Target, a sialidase domain-containing protein from Pseudomonadota: MPSVRQDGLEIVFSSNRAGNSPFDQDIYVSTRSSTSAPWSTPQRIDNPSINTPGSETRASLSGDGKRLYFGRKLTPEDPGDVFVSLRTGK

Starting minibinder: QWDDDSTLLIRLTPIEVDGEPRIRVEQGGRTRIISYPDARRLLDFDDDDDADQAAFTAFAEAAWRALQ

In silico complex, binder last:
Amino acid sequence: MPSVRQDGLEIVFSSNRAGNSPFDQDIYVSTRSSTSAPWSTPQRIDNPSINTPGSETRASLSGDGKRLYFGRKLTPEDPGDVFVSLRTGK
Amino acid sequence: QWDDDSTLLIRLTPIEVDGEPRIRVEQGGRTRIISYPDARRLLDFDDDDDADQAAFTAFAEAAWRALQ
């Protein structure tokens, strides 16, 4: 399920669109310049602490956009771990 | 943005200590073991913010699945 920053200008979501496997998800981000502008082409987050060979699931963005919450599973049966990534910018 | 040099990663691992569920919080080589309510406070979840409630739900769901 996609997650949107409170100002409506950044959205994150988990997706297997890279195409390697149906269970292998990565986190994608898209932005827009205003709530009436179209979303940018989603980009896989280029950060190896966030997107790894494991499956990054259930991406959620805090209302202020400073925290990204997600799970990570190594296999579909893996209970997984939970991660929070903190950023200092907008 | 979410670039590696602009982000700090915190790992939250569900564990058991003396039969009680706890969260191992790992950040920058430091480790704390805290309760689930304490984890929520440490990460500054806001109960009145819908986005923070959704994020906490995703966190709680992942932690619950890890305990199965």
């Amino acid at each position: 399920m996609p997650s949107v920053r409170q100002d409506g200008l950044e959205i994150v979501f988990s997706s297997n669109r890279a195409g390697n496997s149906p269970f292998d998800q990565d986190i994608y981000v898209s932005t827009r310049s205003s709530t009436s502008a179209p979303w940018s082409t989603p980009q896989r987050i280029d950060n190896p602490s966030i997107n790894t060979p494991g499956s990054e699931t259930r991406a959620s963005l805090s209302g202020d956009g400073k925290r990204l919450y997600f799970g990570r599973k190594l296999t579909p049966e893996d209970p997984g771990d939970v991660f929070v990534s903190l950023r200092t910018g907008k | 943005q979410w670039d590696d040099d602009s982000t700090l990663l915190i790992r939250l691992t569900p564990i058991e200590v003396d039969g009680e569920p706890r969260i191992r919080v790992e950040q920058g080589g430091r480790t704390r073991i805290i309760s689930y309510p304490d984890a929520r406070r440490l990460l500054d979840f806001d109960d009145d913010d819908d986005a923070d409630q959704a994020a906490f739900t995703a966190f709680a769901e992942a932690a619950w699945r890890a305990l199965q």

All structures and binding outcomes here came from prediction, not from measurement.

## Mutant 1: F59->Y

F59, in the binder's second helix, rested against target V82. Predicted binding favored F59->Y over the starting design, and the mutant became the working design. Tyrosine kept the V82 contact while the binder shifted, bringing its L43 against target P79 and losing the salt bridge from its D52 to target R67. The added hydroxyl had no evident partner to explain the gain.

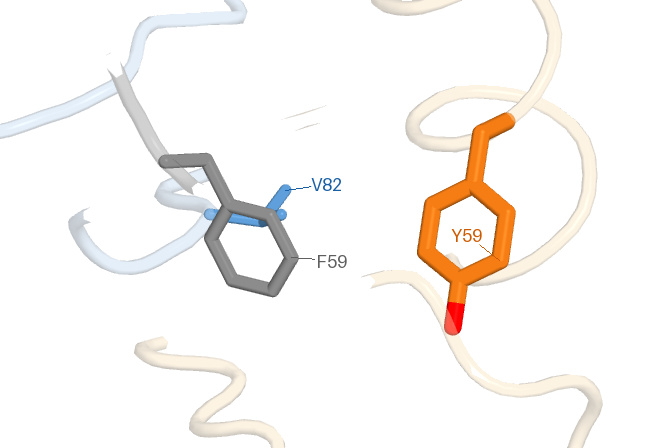
F59->Y near target V82, with the old binder overlaid on the new pose, the old side chain gray, the new one orange and target residues blue. The close-ups each come from a single predicted structure, whose polar contacts are dashed; some don't hold up in repeat predictions, and the text doesn't count them.

## Mutant 2: D4->P + A55->Q

Binder loop residue D4 touched target N47 and P48, while A55, in the second helix, had no stable partner. With these substitutions, the modelled association seemed to improve, and both were carried forward. P4 touched only N47, and Q55 found no lasting contact. Proline may have stiffened the loop, but neither change was tested alone.

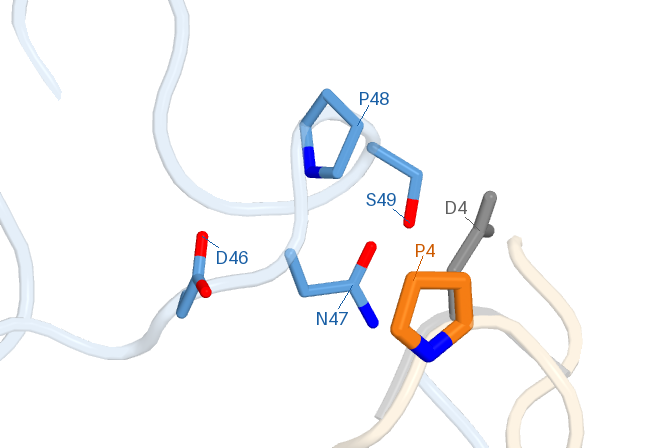
D4->P beside target D46, N47, P48 and S49.

## Mutant 3: L12->P + D50->E

L12, in the binder's first strand, shared backbone hydrogen bonding with target V82 and leaned on it. Binder loop residue D50 touched target M1. Compared with the working design, predicted binding was far weaker, and the pair was dropped. Both positions lost contact and the binder sat differently. Proline, which lacks an amide hydrogen for strand pairing, was the likelier cause.

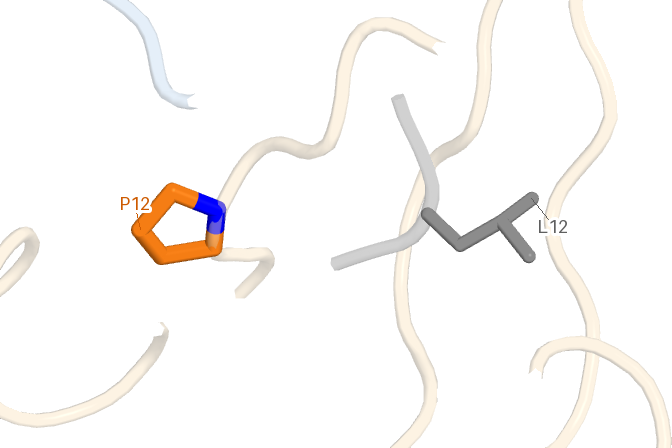
L12->P, with the old binder overlaid and no target residue close enough to draw.

## Mutant 4: P4->D + T7->V

Binder P4 touched target N47. T7, in the first strand, hydrogen-bonded to N47 and lay against target R87. This form was predicted to perform worse than the working design and was set aside. D4 lost contact, and V7 met target S49 and F83. The strand had slipped two residues, with binder S6 pairing with target L86 instead of T88, and binder L8 with V84 instead of L86. Threonine's hydroxyl, absent in valine, may have helped hold the register.

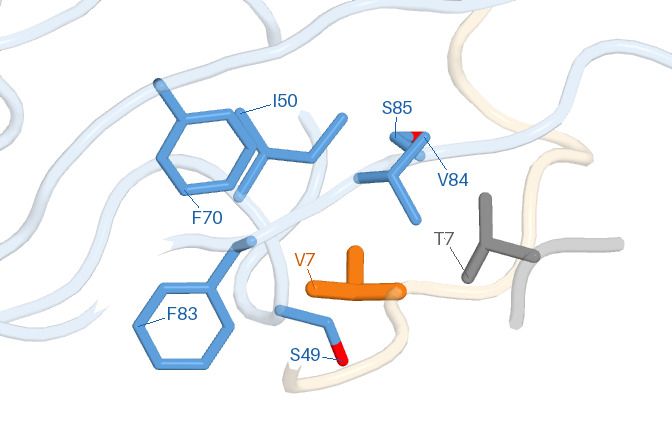
T7->V among target S49, I50, F70, F83, V84 and S85, with the old binder overlaid.

## Mutant 5: I10->V

I10, in the binder's first strand, paired through its backbone with target V84. In predicted binding, the advantage went to the working design, which stayed. V10 paired with target V82, showing the same slip, and binder W2 lost its hydrogen bond to target E10. Valine suits strands well, so the contacts left unclear why removing one methyl group moved the register.

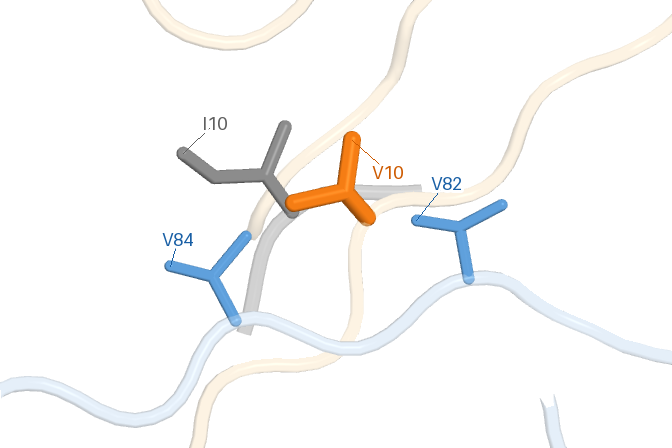
I10->V beside target V82 and V84, with the old binder overlaid.

## Mutant 6: F45->A

F45, in the loop between the binder's helices, lay against target R58. With F45->A, the computed association seemed to deteriorate sharply, and phenylalanine was retained. A45 reached R58 only through a backbone hydrogen bond, and binder W2 and S6 lost their bonds to target E10 and T88. A methyl group was perhaps too small to support this loop.

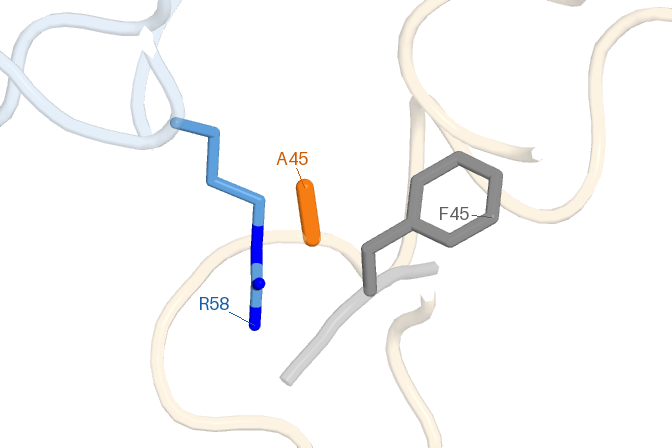
F45->A next to target R58.

## Mutant 7: L42->S + F45->Y

L42, in the binder's first helix, grazed target R58 and V82, and F45 lay against R58. Predicted binding was weaker than the working design's, so neither substitution was kept. S42 lost contact, Y45 only brushed target R58 and K73, and binder F56 moved from target Y69 to G71. Either polar change could have loosened the hydrophobic packing.

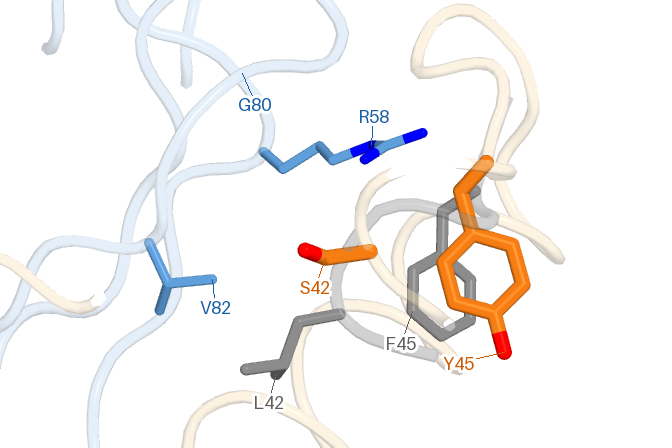
F45->Y and L42->S with target R58, G80 and V82.

## Mutant 8: D47->E

Binder loop residue D47 formed salt bridges with target R58 and K73 and touched T57. The D47->E form was predicted to perform worse than the working design and was discarded. Glutamate touched T57 and R58 and hydrogen-bonded to target Q25, but the salt bridges were gone. The longer side chain probably carried the same charge past its partners.

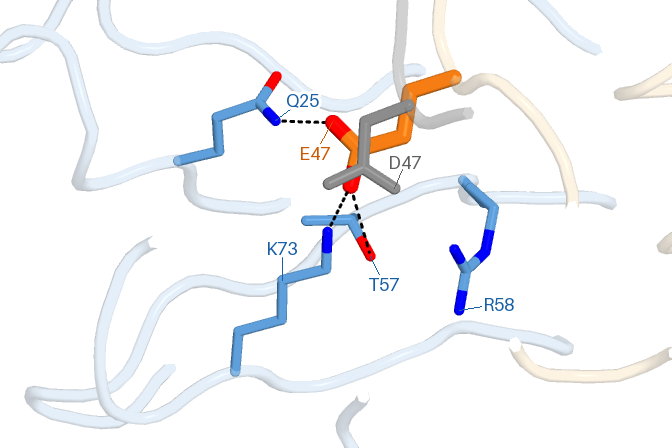
D47->E among target Q25, T57, R58 and K73.

## Mutant 9: D50->E + A60->E

Binder D50 touched target M1, and A60, in the second helix, sat against target Y69. The working design held the predicted advantage and was retained. Neither glutamate made a stable contact, and the binder moved, separating its L12 side chain from target V82. A long, charged residue plausibly fitted badly against Y69, although D50->E may have contributed.

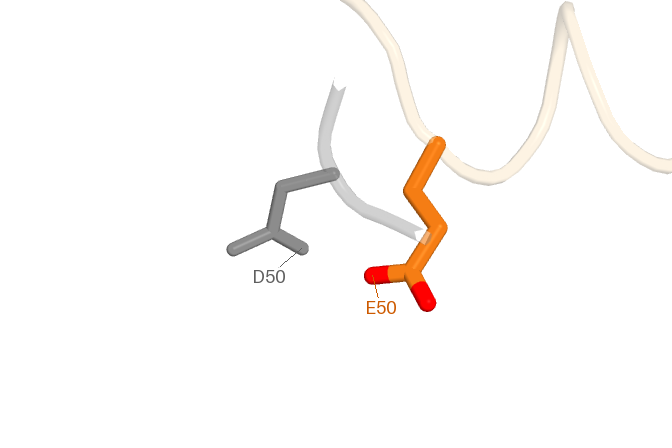
D50->E, with the old binder overlaid and no target residue within drawing range.

## Mutant 10: A60->G + W64->H

In the binder's second helix, A60 touched target Y69, and W64 spread across target R67, Y69, V84 and L86. With both substitutions, the modelled association seemed to deteriorate greatly, and the pair was rejected. Neither new residue held contact, and the binder was displaced. Glycine tends to destabilize helices and histidine offers less hydrophobic surface than tryptophan, so either could have been responsible.

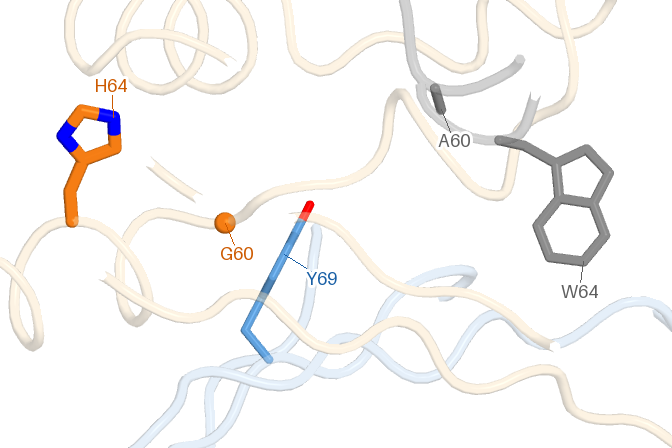
W64->H and A60->G with target Y69, the old binder overlaid.

## Mutant 11: A60->F

Binder A60, against target Y69, was now changed alone. Relative to the working design, predicted binding was much weaker, and alanine stayed. F60 left Y69 and merely skimmed target V82, while the repositioned binder lost the contact between its F45 and target R58. Taken with the glutamate and glycine mutants, this suggested a position suited to a small, helix-forming residue.

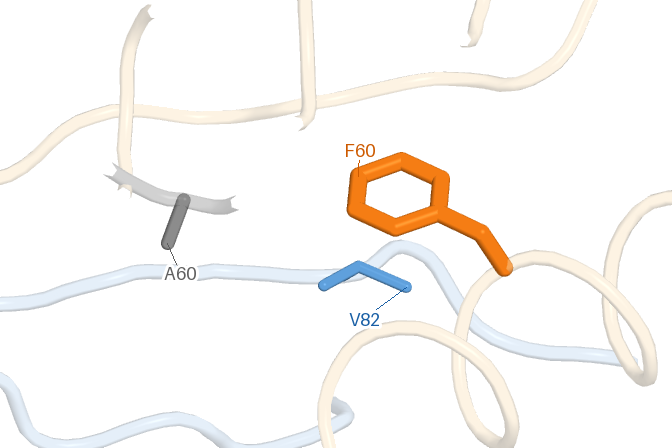
A60->F near target V82, with the old binder overlaid.

## Mutant 12: T7->S + L12->P

In the binder's first strand, T7 contacted target N47 and R87, and L12 paired with target V82. This form was predicted to perform far worse than the working design and was dropped. S7 hydrogen-bonded to target S85, P12 lost contact, and the register changed, with binder D3 pairing with target L86. As in mutant 3, proline probably interrupted the pairing, though it was never isolated.

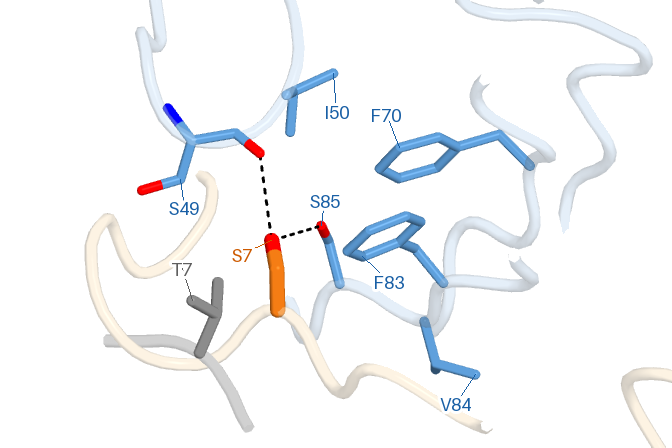
T7->S among target S49, I50, F70, F83, V84 and S85, with the old binder overlaid.

## Mutant 13: L9->F

L9, in the binder's first strand, nestled among target S49, F70, F83 and S85. The predicted advantage lay with the working design, so leucine remained. F9 sat against target D81 and F83, and binder Q1 replaced S6 as the backbone partner of target T88. The rigid ring was probably too large for leucine's pocket, pushing the strand out of register.

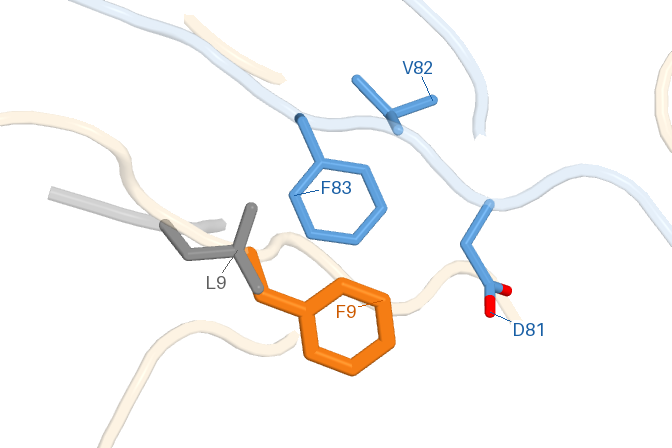
L9->F beside target D81, V82 and F83, with the old binder overlaid.

## Mutant 14: F45->V

Binder F45 still lay against target R58. With F45->V, the computed association seemed to improve, and this became the working design. The binder settled into a new position with V45 against target R67. Binder L43 gained a backbone hydrogen bond to R67 and contact with target V84, while binder D44 formed a salt bridge with target K66. Valine may have offered more support than alanine while allowing a placement the aromatic residues did not favor.

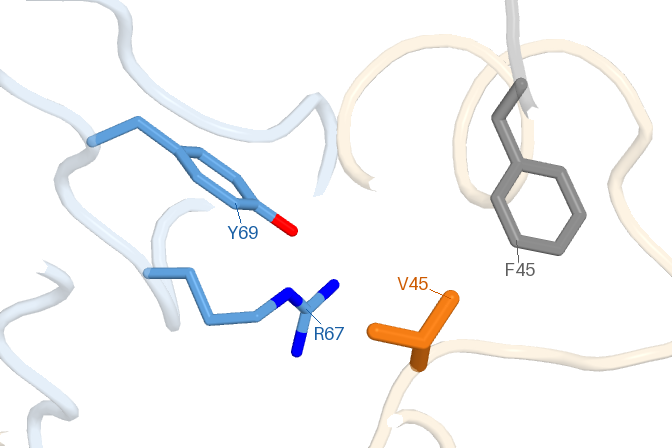
F45->V beside target R67 and Y69, with the old binder overlaid.

## Mutant 15: R11->K + A62->M

R11, in the binder's first strand, formed a salt bridge with target D81 and lay against F83. A62, in the second helix, had no regular contact. Predicted binding was stronger than the working design's, and both substitutions were adopted. Lysine preserved arginine's contacts, while M62 reached target R58 and V82. Methionine's long, flexible, nonpolar side chain was the more obvious explanation, but no mutant separated the two.

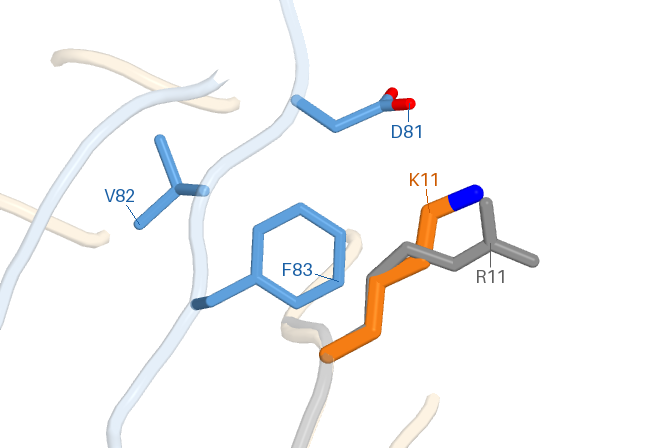
R11->K beside target D81, V82 and F83.

## Mutant 16: L12->Y

Binder L12 paired with the backbone of target V82 and touched V84. The L12->Y form was predicted to perform far worse than the working design and was not kept. Tyrosine maintained the pairing and touched both valines, but the binder moved, and its L43 and D44 lost their hold on target R67, V84 and K66. The bulkier ring probably crowded that loop region away.

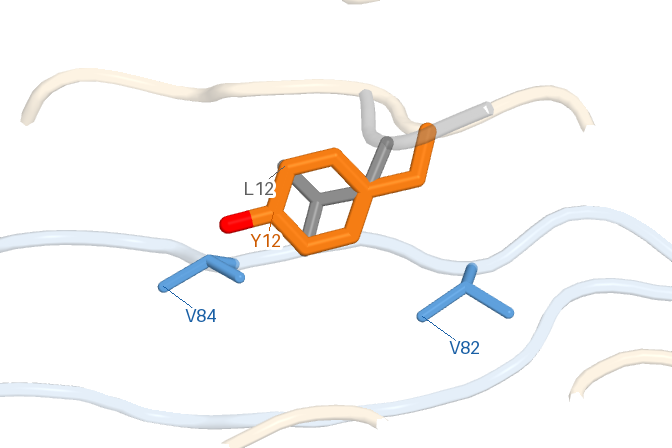
L12->Y beside target V82 and V84.

## Mutant 17: W2->M + D44->E

W2, in the binder's N-terminal loop, hydrogen-bonded to target E10 and N47 and sat among I45, I50, L61, L68, S85 and R87. Binder D44 engaged target K66 and R67. Predicted binding favored the working design, which stood. E44 kept aspartate's interactions and also touched target L86, whereas M2 made no persistent contact. The loss probably came from methionine, which has neither tryptophan's broad ring nor its side-chain hydrogen-bond donor.

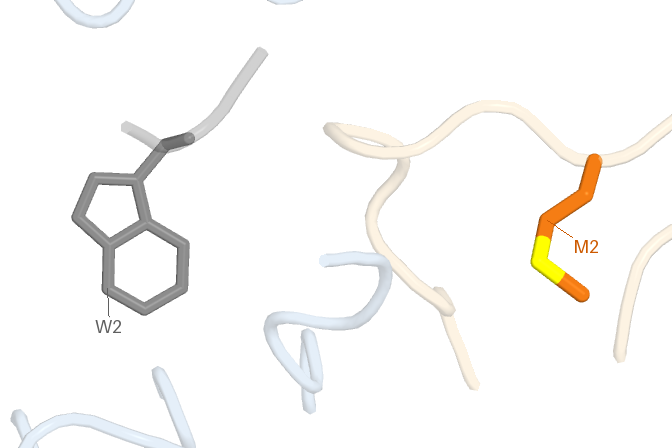
W2->M, with the old binder overlaid and no target residue near enough to show.

## Mutant 18: P4->E

Binder P4 touched target N47. With P4->E, the modelled association seemed to hold, and the working design was left unchanged. Glutamate touched target N47 and P48, much as the original aspartate had, suggesting that this loop position did not require proline's rigidity.

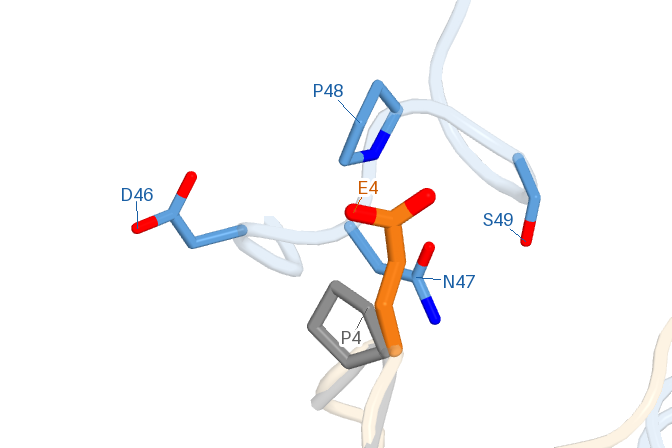
P4->E beside target D46, N47, P48 and S49.

## Final design

The best design overall was mutant 15, carrying D4->P + R11->K + F45->V + A55->Q + F59->Y + A62->M. It was predicted to bind far better than the start, with a confidently modelled interface.

Final sequence: QWDPDSTLLIKLTPIEVDGEPRIRVEQGGRTRIISYPDARRLLDVDDDDDADQAQFTAYAEMAWRALQ

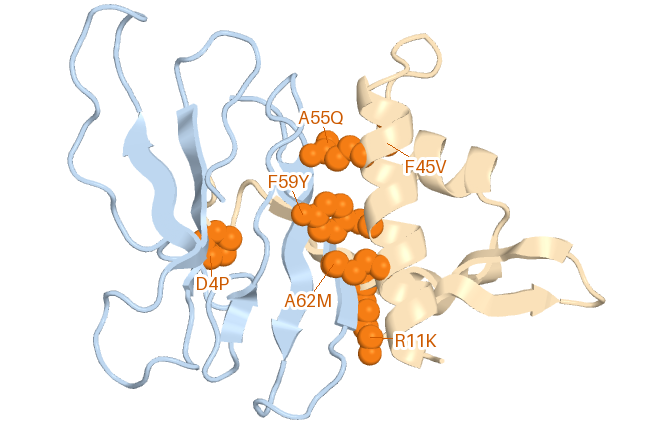
The final complex, with the target pale blue, the binder pale orange and side chains that differ from the start as orange spheres.

## What the target wanted

The predictions favored a binder strand paired in register with the target, with binder positions 6, 8, 10 and 12 opposite target T88, L86, V84 and V82. Along it, they favored T7 for its hydrogen bond to target N47, L9 in the pocket by target F70 and F83, isoleucine at 10, a positive residue at 11 facing target D81, and leucine at 12. Ahead of the strand, tryptophan at 2 filled a largely hydrophobic pocket and bonded to target E10, while position 4 accepted proline or glutamate.

Beyond the strand, the models favored L43 against target V84, an acid at 44 near target K66, and valine at 45 against target R67. In the final model, binder D52 formed a salt bridge with R67, and Q55 hydrogen-bonded to target S60 and L61. Binder F56 and Y59 covered target Y69, while Y59, M62 and A63 gathered around target V82.

The predictions argued against proline in the paired strand, aromatic bulk at binder positions 9, 12 and 60, alanine at 45, and glutamate at 47. Even conservative substitutions were costly in the models when they moved the strand or broke a salt bridge.